# Mutating a nanobody against UPF0102 protein SAMN05192585_1197

The target is UPF0102 protein SAMN05192585_1197 from Eubacteriales.

Target sequence: MRETGNKGEGYAAEYLKNNGYNTLARNYSSRYGEVDIIASKDEFIVFVEVKTRNSRCAYSPREAVDIAKMRKITKTALCYLQEHPSTLQPRFDVIEIVTKANEPFSVLSCDHIINAFDSVL

Starting nanobody, numbered sequentially rather than by an antibody scheme: QVQLVESGGGLVQAGGSLRLSCAASRRTSSRYTMAWFRQAPGKEREFVAKIISLLDSKTYGDSVKGRFTISRDNAEYLVYLQMDSLKPEDTAVYYCAAGNPFYTLDTAEQAEYWGQGTQVTVSS

The predicted pose of the binder on its target:
Amino acid sequence: MRETGNKGEGYAAEYLKNNGYNTLARNYSSRYGEVDIIASKDEFIVFVEVKTRNSRCAYSPREAVDIAKMRKITKTALCYLQEHPSTLQPRFDVIEIVTKANEPFSVLSCDHIINAFDSVL
Amino acid sequence: QVQLVESGGGLVQAGGSLRLSCAASRRTSSRYTMAWFRQAPGKEREFVAKIISLLDSKTYGDSVKGRFTISRDNAEYLVYLQMDSLKPEDTAVYYCAAGNPFYTLDTAEQAEYWGQGTQVTVSS
């Protein structure tokens, strides 16, 4: 789980870089929670949650980030922006990575959900 | 739009205390960073204190740390500035300001809304 999640996050970071994002921080923590990747592109500063699961999970319902998690991510984003002021518009994305079951790390899909949720202020 | 009205200014002797209030026309909680700025004659508006309600985070300018306290009421329509150990150099017009919580609001240019100000005069 932890090793697969770390590799999924690394994959997501490379995916974002290949799609024109400039990585600003990884695993940024606050007293409220953590944001997996913080990146910028065009007029946006983007706070990214990375979700990694293997295909052996029979069927997970599409898991939205719940309200409590959204609020933690929002609070952590505010902490980041107090320390690193920006005029860019905040955006909250999700990257979902599905890996092959029973293999060390093999990506079946990578879905970048732009503007996956609004800030929970 | 939010409207801001300051009150509580006046004349006070050095070493004294004063509490300023800022009344907002709507709840300020998650929508705004609330701040106090001040302007002495011939000077630029100077950051005094801010509160980010969602984080319950308070920040103070260096010249007022340990003497001033920013706070808010539970209903989140009022923001206070408790000013203790006042000095003549605290003499200024004090302004309440509100800005987007995703900006720092450390400079006057970052404020979206301003009150009209309240005069504080500290006599020696």
């Amino acid at each position: 789980m932890r090793e697969t999640g770390n590799k999924g996050e690394g994959y997501a970071a490379e995916y974002l870089k290949n799609n024109g994002y400039n990585t600003l921080a990884r695993n940024y923590s606050s007293r409220y929670g953590e944001v997996d990747i913080i990146a910028s592109k065009d007029e946006f500063i983007v706070f990214v949650e990375v979700k990694t699961r293997n295909s052996r999970c029979a069927y997970s319902p599409r898991e939205a980030v719940d309200i409590a998690k959204m609020r933690k991510i929002t609070k952590t984003a505010l902490c980041y922006l107090q320390e690193h002021p920006s005029t860019l518009q905040p955006r909250f994305d999700v990257i979902e990575i599905v890996t092959k079951a029973n293999e060390p790390f093999s990506v079946l899909s990578c879905d970048h959900i732009i503007n996956a949720f609004d800030s929970v202020l | 739009q939010v409207q801001l009205v300051e009150s509580g200014g006046g004349l006070v002797q050095a070493g004294g205390s004063l509490r300023l209030s800022c009344a907002a026309s709507r709840r300020t909680s998650s929508r705004y960073t609330m701040a106090w700025f001040r302007q002495a004659p011939g000077k630029e508006r100077e950051f005094v204190a801010k509160i980010i309600s969602l984080l319950d985070s308070k920040t103070y300018g260096d010249s007022v740390k340990g003497r001033f306290t920013i706070s808010r009421d539970n209903a989140e329509y009022l923001v206070y500035l408790q000013m203790d150990s006042l000095k003549p150099e605290d003499t200024a017009v004090y302004y309440c300001a509100a800005g987007n919580p995703f900006y720092t609001l450390d400079t006057a240019e970052q404020a979206e809304y301003w009150g009209q100000g309240t005069q504080v005069t500290v006599s020696s």

All structures and binding effects described here are predicted by computation, not measured in the laboratory.

## P101V

The first mutant replaces P101, a residue in the nanobody's CDR3 loop that rests against target L121, with valine. Predicted binding is greatly improved, and the mutant becomes the working design. V101 keeps the contact with L121 and also reaches target L78. Its branched, nonpolar side chain probably fills the space between the two leucines better than the proline ring does, although freeing the backbone from that ring may also help.

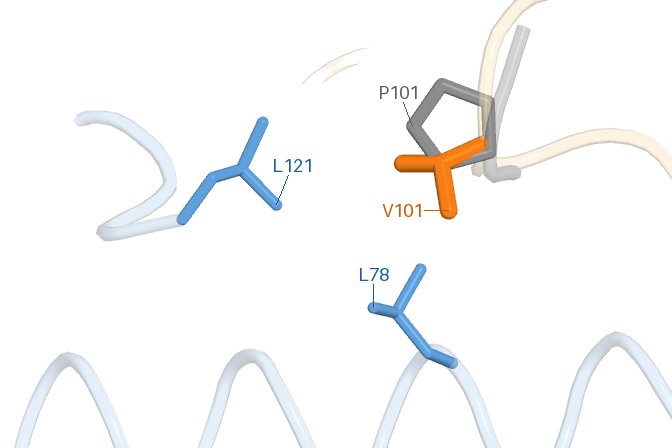
P101V beside target L78 and L121, with the old side chain in gray, the new one in orange and target residues in blue. These views use one predicted model apiece and draw its polar contacts as dashes; a bond that most other predictions lack is treated as absent in the text.

## V101A

Alanine now takes the place of V101, which touches target L78 and L121. This mutant is far inferior by the score, and valine stays. No bound arrangement can be modelled with confidence, so there are no new contacts to inspect. Since alanine also lacks the proline ring, the advantage of valine most likely lies in its extra nonpolar bulk.

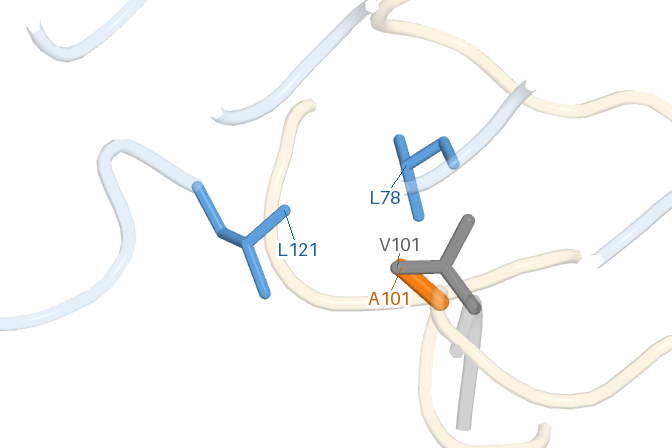
V101A with target L78 and L121.

## K50Q

In CDR2, K50 forms a hydrogen bond with target Q82. Changing it to glutamine is predicted to diminish binding, so lysine is retained. Q50 only grazes Q82. Glutamine can form hydrogen bonds too, but it is shorter and uncharged, and it may be unable to place a donor where the lysine does.

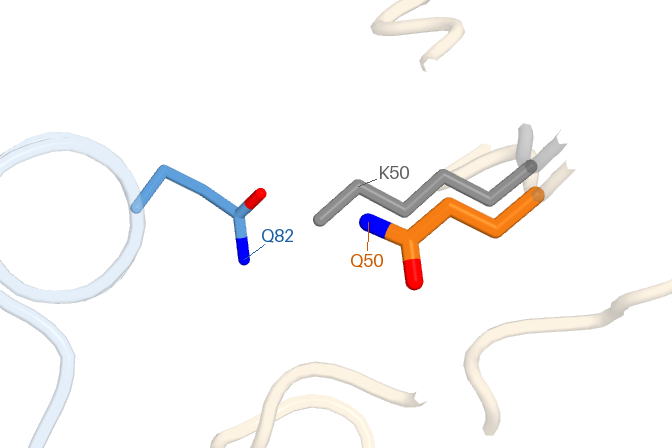
K50Q with target Q82.

## L55M, F102Y and Q110L

This mutant carries three mutations. L55, in CDR2, lies against target Y32, K75, L78 and C79 and makes backbone hydrogen bonds with R31 and Y32. In CDR3, F102 is surrounded by target L78, L81, P90, F92, S119 and L121, while Q110 has no lasting contact with the target.

Predicted binding is much weaker, and all three mutations are discarded. The complex has no reliable modelled structure. Tyrosine may force a hydroxyl group into a mostly nonpolar pocket, and methionine may fit less snugly than branched leucine, but the loss cannot be assigned to any one mutation.

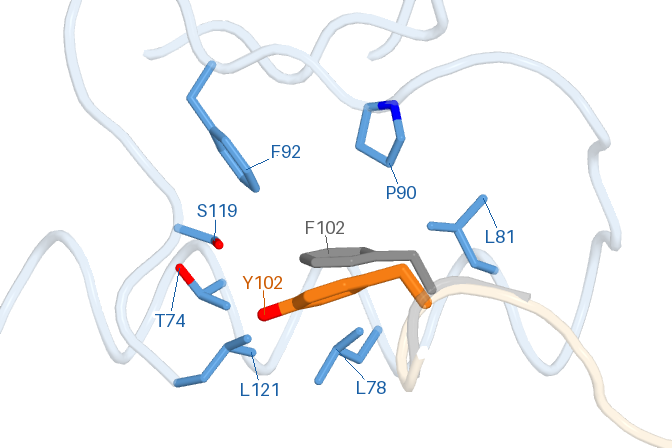
F102Y, laid onto the pose of the earlier design, with target T74, L78, L81, P90, F92, S119 and L121.

## S30E

S30, a small CDR1 residue that touches target L121, is changed to glutamate. The mutant is inferior by the score, and the working design keeps serine. E30 forms a salt bridge with target R71 but gives up the contact with L121. An exposed salt bridge often gains little because water already solvates both charges well, and this one apparently fails to repay what is lost.

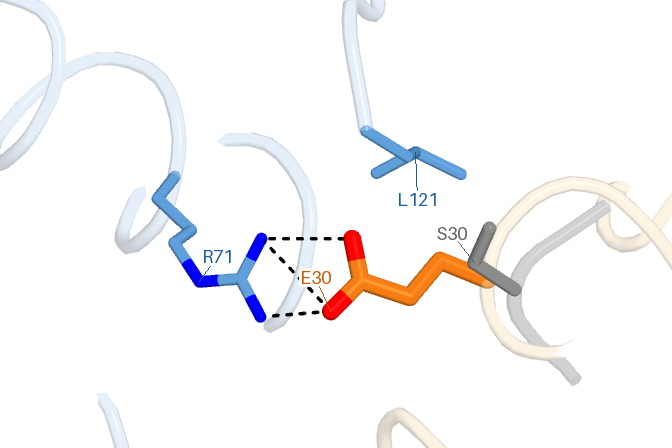
S30E with target R71 and L121.

## D56E, Y103L and T104F

D56, in CDR2, only brushes target R31 and Y32. In CDR3, Y103 lies along target S86 and T87, and T104 meets P85. Replacing them with glutamate, leucine and phenylalanine, respectively, greatly reduces predicted binding, and none of the mutations is kept.

All three new residues make only glancing contact: E56 with target R31, L103 with S86 and F104 with Q82. The loss of close packing at both CDR3 positions is a plausible cause, though the individual effects cannot be separated.

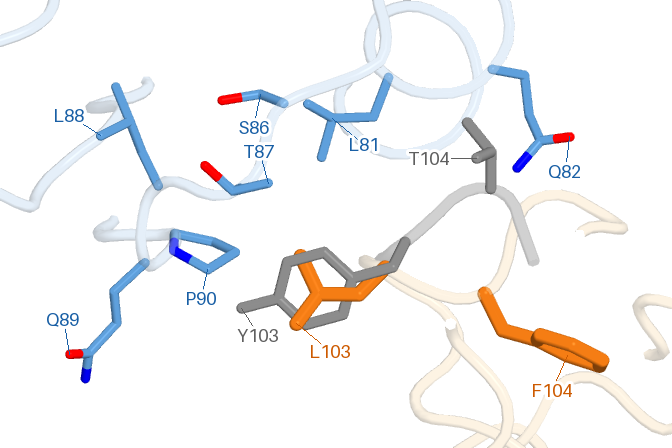
Y103L and T104F with target L81, Q82 and the stretch from S86 to P90.

## L55F

Here phenylalanine alone replaces CDR2 residue L55, which fits among target Y32, K75, L78 and C79 while making backbone hydrogen bonds with R31 and Y32. The mutation is predicted to diminish binding sharply, so leucine remains. How the mutant would sit on the target is uncertain. Both residues are hydrophobic, which points to shape: a large, rigid ring may not fit this space without displacing the backbone and its hydrogen bonds.

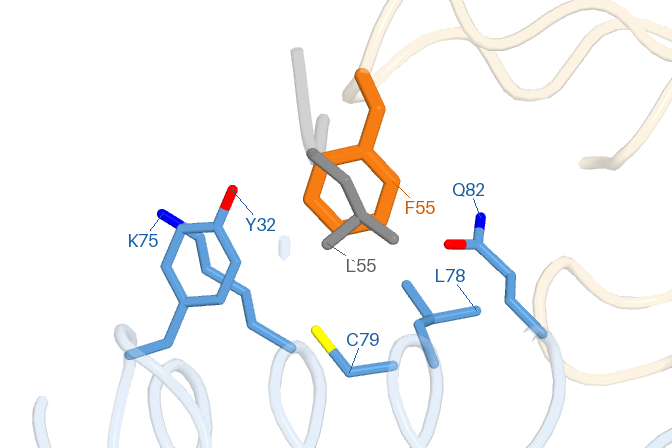
L55F with target Y32, K75, L78, C79 and Q82.

## T104V

T104, the CDR3 residue against target P85, is changed to valine. Predicted binding is stronger, and this mutant becomes the working design. V104 packs against both P85 and Q82. Valine has nearly the shape of threonine, with a methyl group in place of the hydroxyl, so it probably offers a better nonpolar match to the proline ring and the glutamine's carbon chain without needing more room.

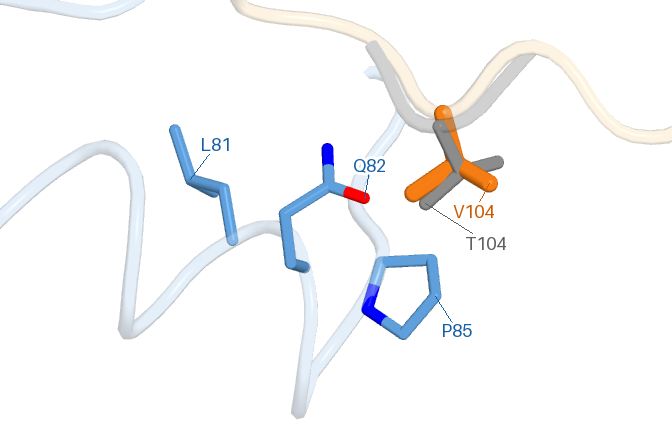
T104V with target L81, Q82 and P85.

## L54R

Arginine is substituted for L54, a CDR2 residue in contact with target K75 and L121. Predicted binding falls by a large margin, and the mutation is dropped. No dependable model of the complex emerges. A likely difficulty is that arginine brings a long, positively charged side chain close to target K75 and R71, which are also positive.

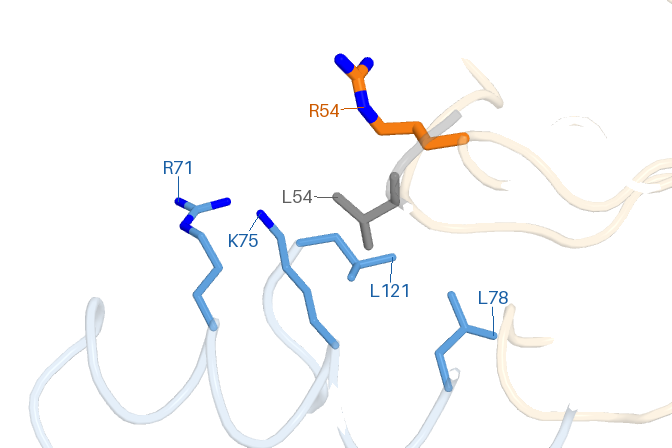
L54R with target R71, K75, L78 and L121.

## S53E, G99R and Q110S

These mutations affect S53 in CDR2 and G99 and Q110 in CDR3, none of which is in steady contact with the target. The triple mutant is superior by the score, and all three mutations enter the working design.

The new side chains make no steady target contacts either, although the nanobody's L54 now also packs against target L78. An indirect effect on loop shape or overall charge is possible. The contacts do not establish a cause, and this comparison does not show which mutation matters.

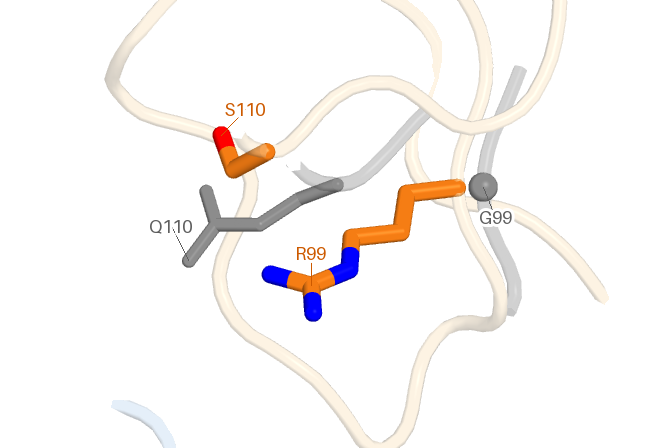
Q110S and G99R, with no target residue close enough to be drawn.

## Y103Q

In the working design, CDR3 residue Y103 lies against target T87 and hydrogen-bonds to the backbone of L88. With glutamine in its place, predicted binding is reduced, so tyrosine stays. Q103 finds a different hydrogen bond, to the backbone of target S86, but loses both earlier contacts. Tyrosine seems to suit this loop because it combines a broad packing surface with a polar tip.

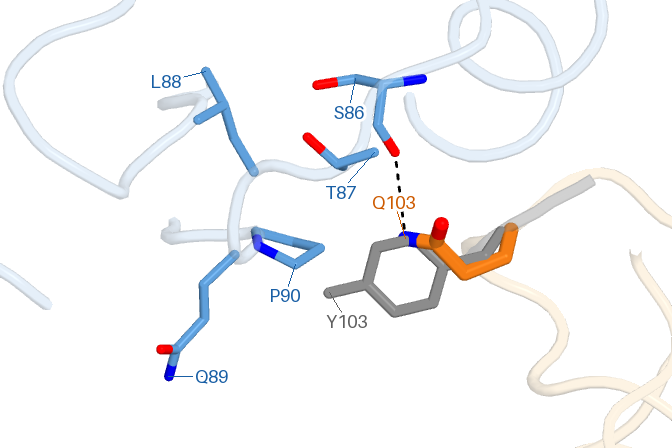
Y103Q with the target loop and strand residues S86 to P90.

## Y103S

Serine is next to replace Y103, the CDR3 partner of target T87 and L88. This mutant is markedly inferior by the score and is set aside. S103 makes a backbone hydrogen bond with target Q82, but the tyrosine's contacts disappear. Elsewhere, the nanobody's L54 loses touch with target L78, and its F102 with target F92. Serine retains a hydroxyl but lacks reach and bulk, and the wider losses suggest that the tyrosine ring helps to seat the rest of the interface.

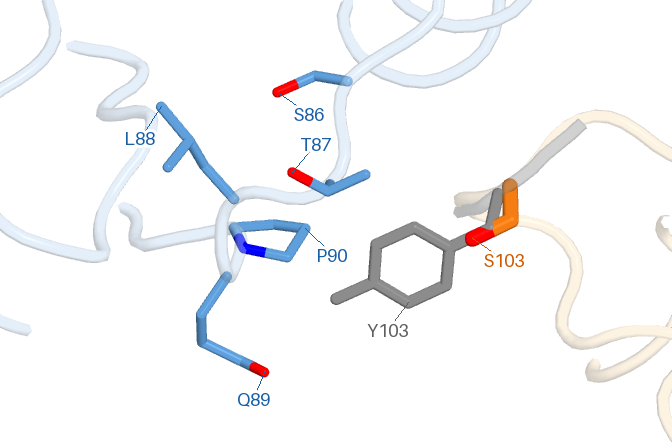
Y103S with target S86, T87, L88, Q89 and P90.

## L54Q

CDR2 residue L54, now touching target K75, L78 and L121, is changed to glutamine. Predicted binding is essentially unchanged, and the working design keeps leucine. Q54 still packs against L78 and L121 and makes a backbone hydrogen bond with K75, while the nanobody's F102 gains a contact with target T74. Position 54 thus appears to accept a neutral polar residue, which suggests that charge or length, rather than polarity alone, explains the result with arginine.

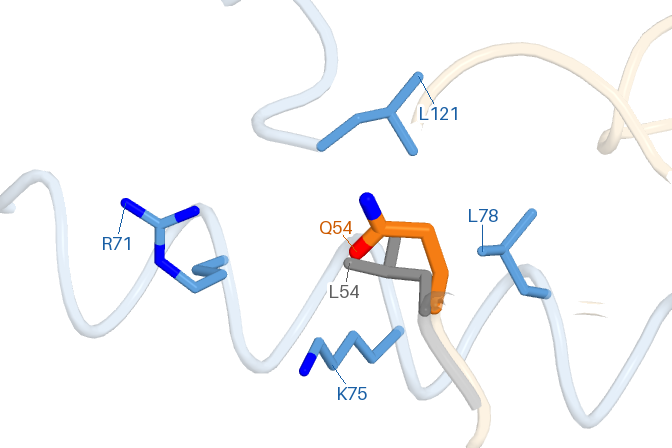
L54Q with target R71, K75, L78 and L121.

## R99Q

Glutamine replaces R99, a CDR3 residue with no steady target contact. Predicted binding is weaker, and arginine is retained. Q99 does not engage the target either, so direct contacts cannot explain the difference. Arginine may support the loop or contribute through its charge. The result hints that G99R contributes to the triple mutant's gain, although the comparison here is with glutamine and not the original glycine.

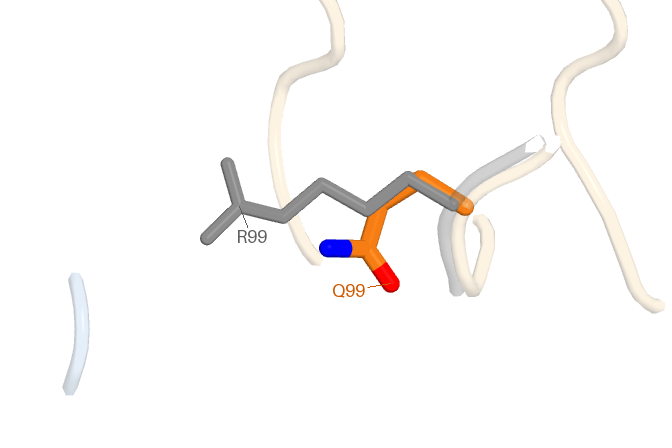
R99Q, with no target residue near enough to be shown.

## S110Q

This mutation returns S110, a CDR3 residue without lasting target contact, to the original glutamine. The score is about the same, and serine stays. Q110 likewise remains clear of the target. Because this reversal isolates one of the three mutations made together, the gain from that group probably comes from S53E, G99R or both.

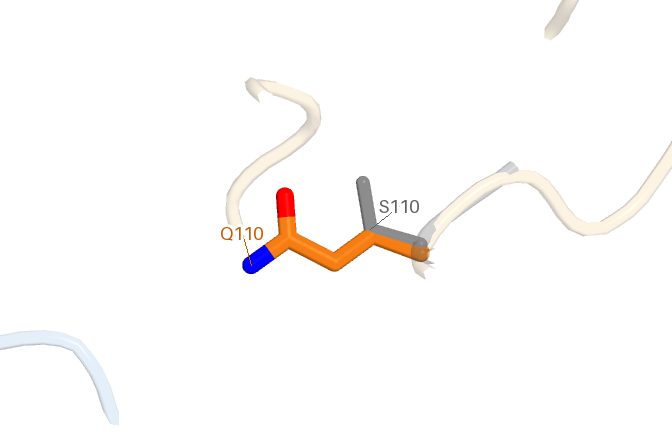
S110Q, with no target residue within drawing range.

## The resulting design and what the target favors

The best design carries S53E, G99R, P101V, T104V and Q110S. Its predicted binding is far stronger than that of the starting nanobody, and its interface is modelled with confidence.

Final sequence: QVQLVESGGGLVQAGGSLRLSCAASRRTSSRYTMAWFRQAPGKEREFVAKIIELLDSKTYGDSVKGRFTISRDNAEYLVYLQMDSLKPEDTAVYYCAARNVFYVLDTAESAEYWGQGTQVTVSS

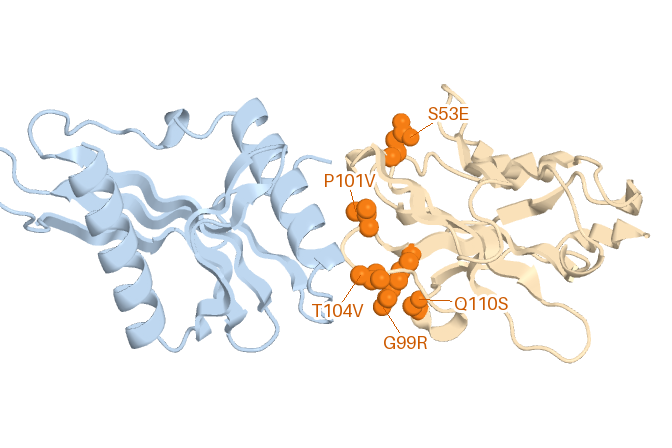
The whole final complex, with the target in pale blue, the nanobody in pale orange and the side chains that differ from the start as orange spheres.

The predictions favor closely fitted nonpolar side chains around the target helix that bears K75, L78 and C79. The nanobody's L54, L55, V101 and F102 all converge on target L78. Position 55 prefers leucine to phenylalanine, and position 101 prefers valine to proline or alanine. F102 also reaches target L81, P90, F92, S119 and L121 and is best left in place, although it is never varied alone. Position 54 accepts leucine or neutral glutamine.

Toward the end of that helix and the following loop, the models favor lysine at nanobody position 50 for a hydrogen bond to target Q82, which I52 also touches. They prefer compact, nonpolar valine at 104 against target Q82 and P85, and tyrosine at 103 to cover T87 and reach the L88 backbone. Serine at 30 suits target L121, and arginine at 99 is preferred to glutamine despite lying outside the contact surface.

The changes to avoid, according to these predictions, are shrinking the nanobody's side chains at 101 or 103, crowding position 55, and placing arginine at 54 near the target's positive charges. A new salt bridge or hydrogen bond is not enough by itself: at positions 30 and 103, each comes at the expense of existing packing, and predicted binding is reduced.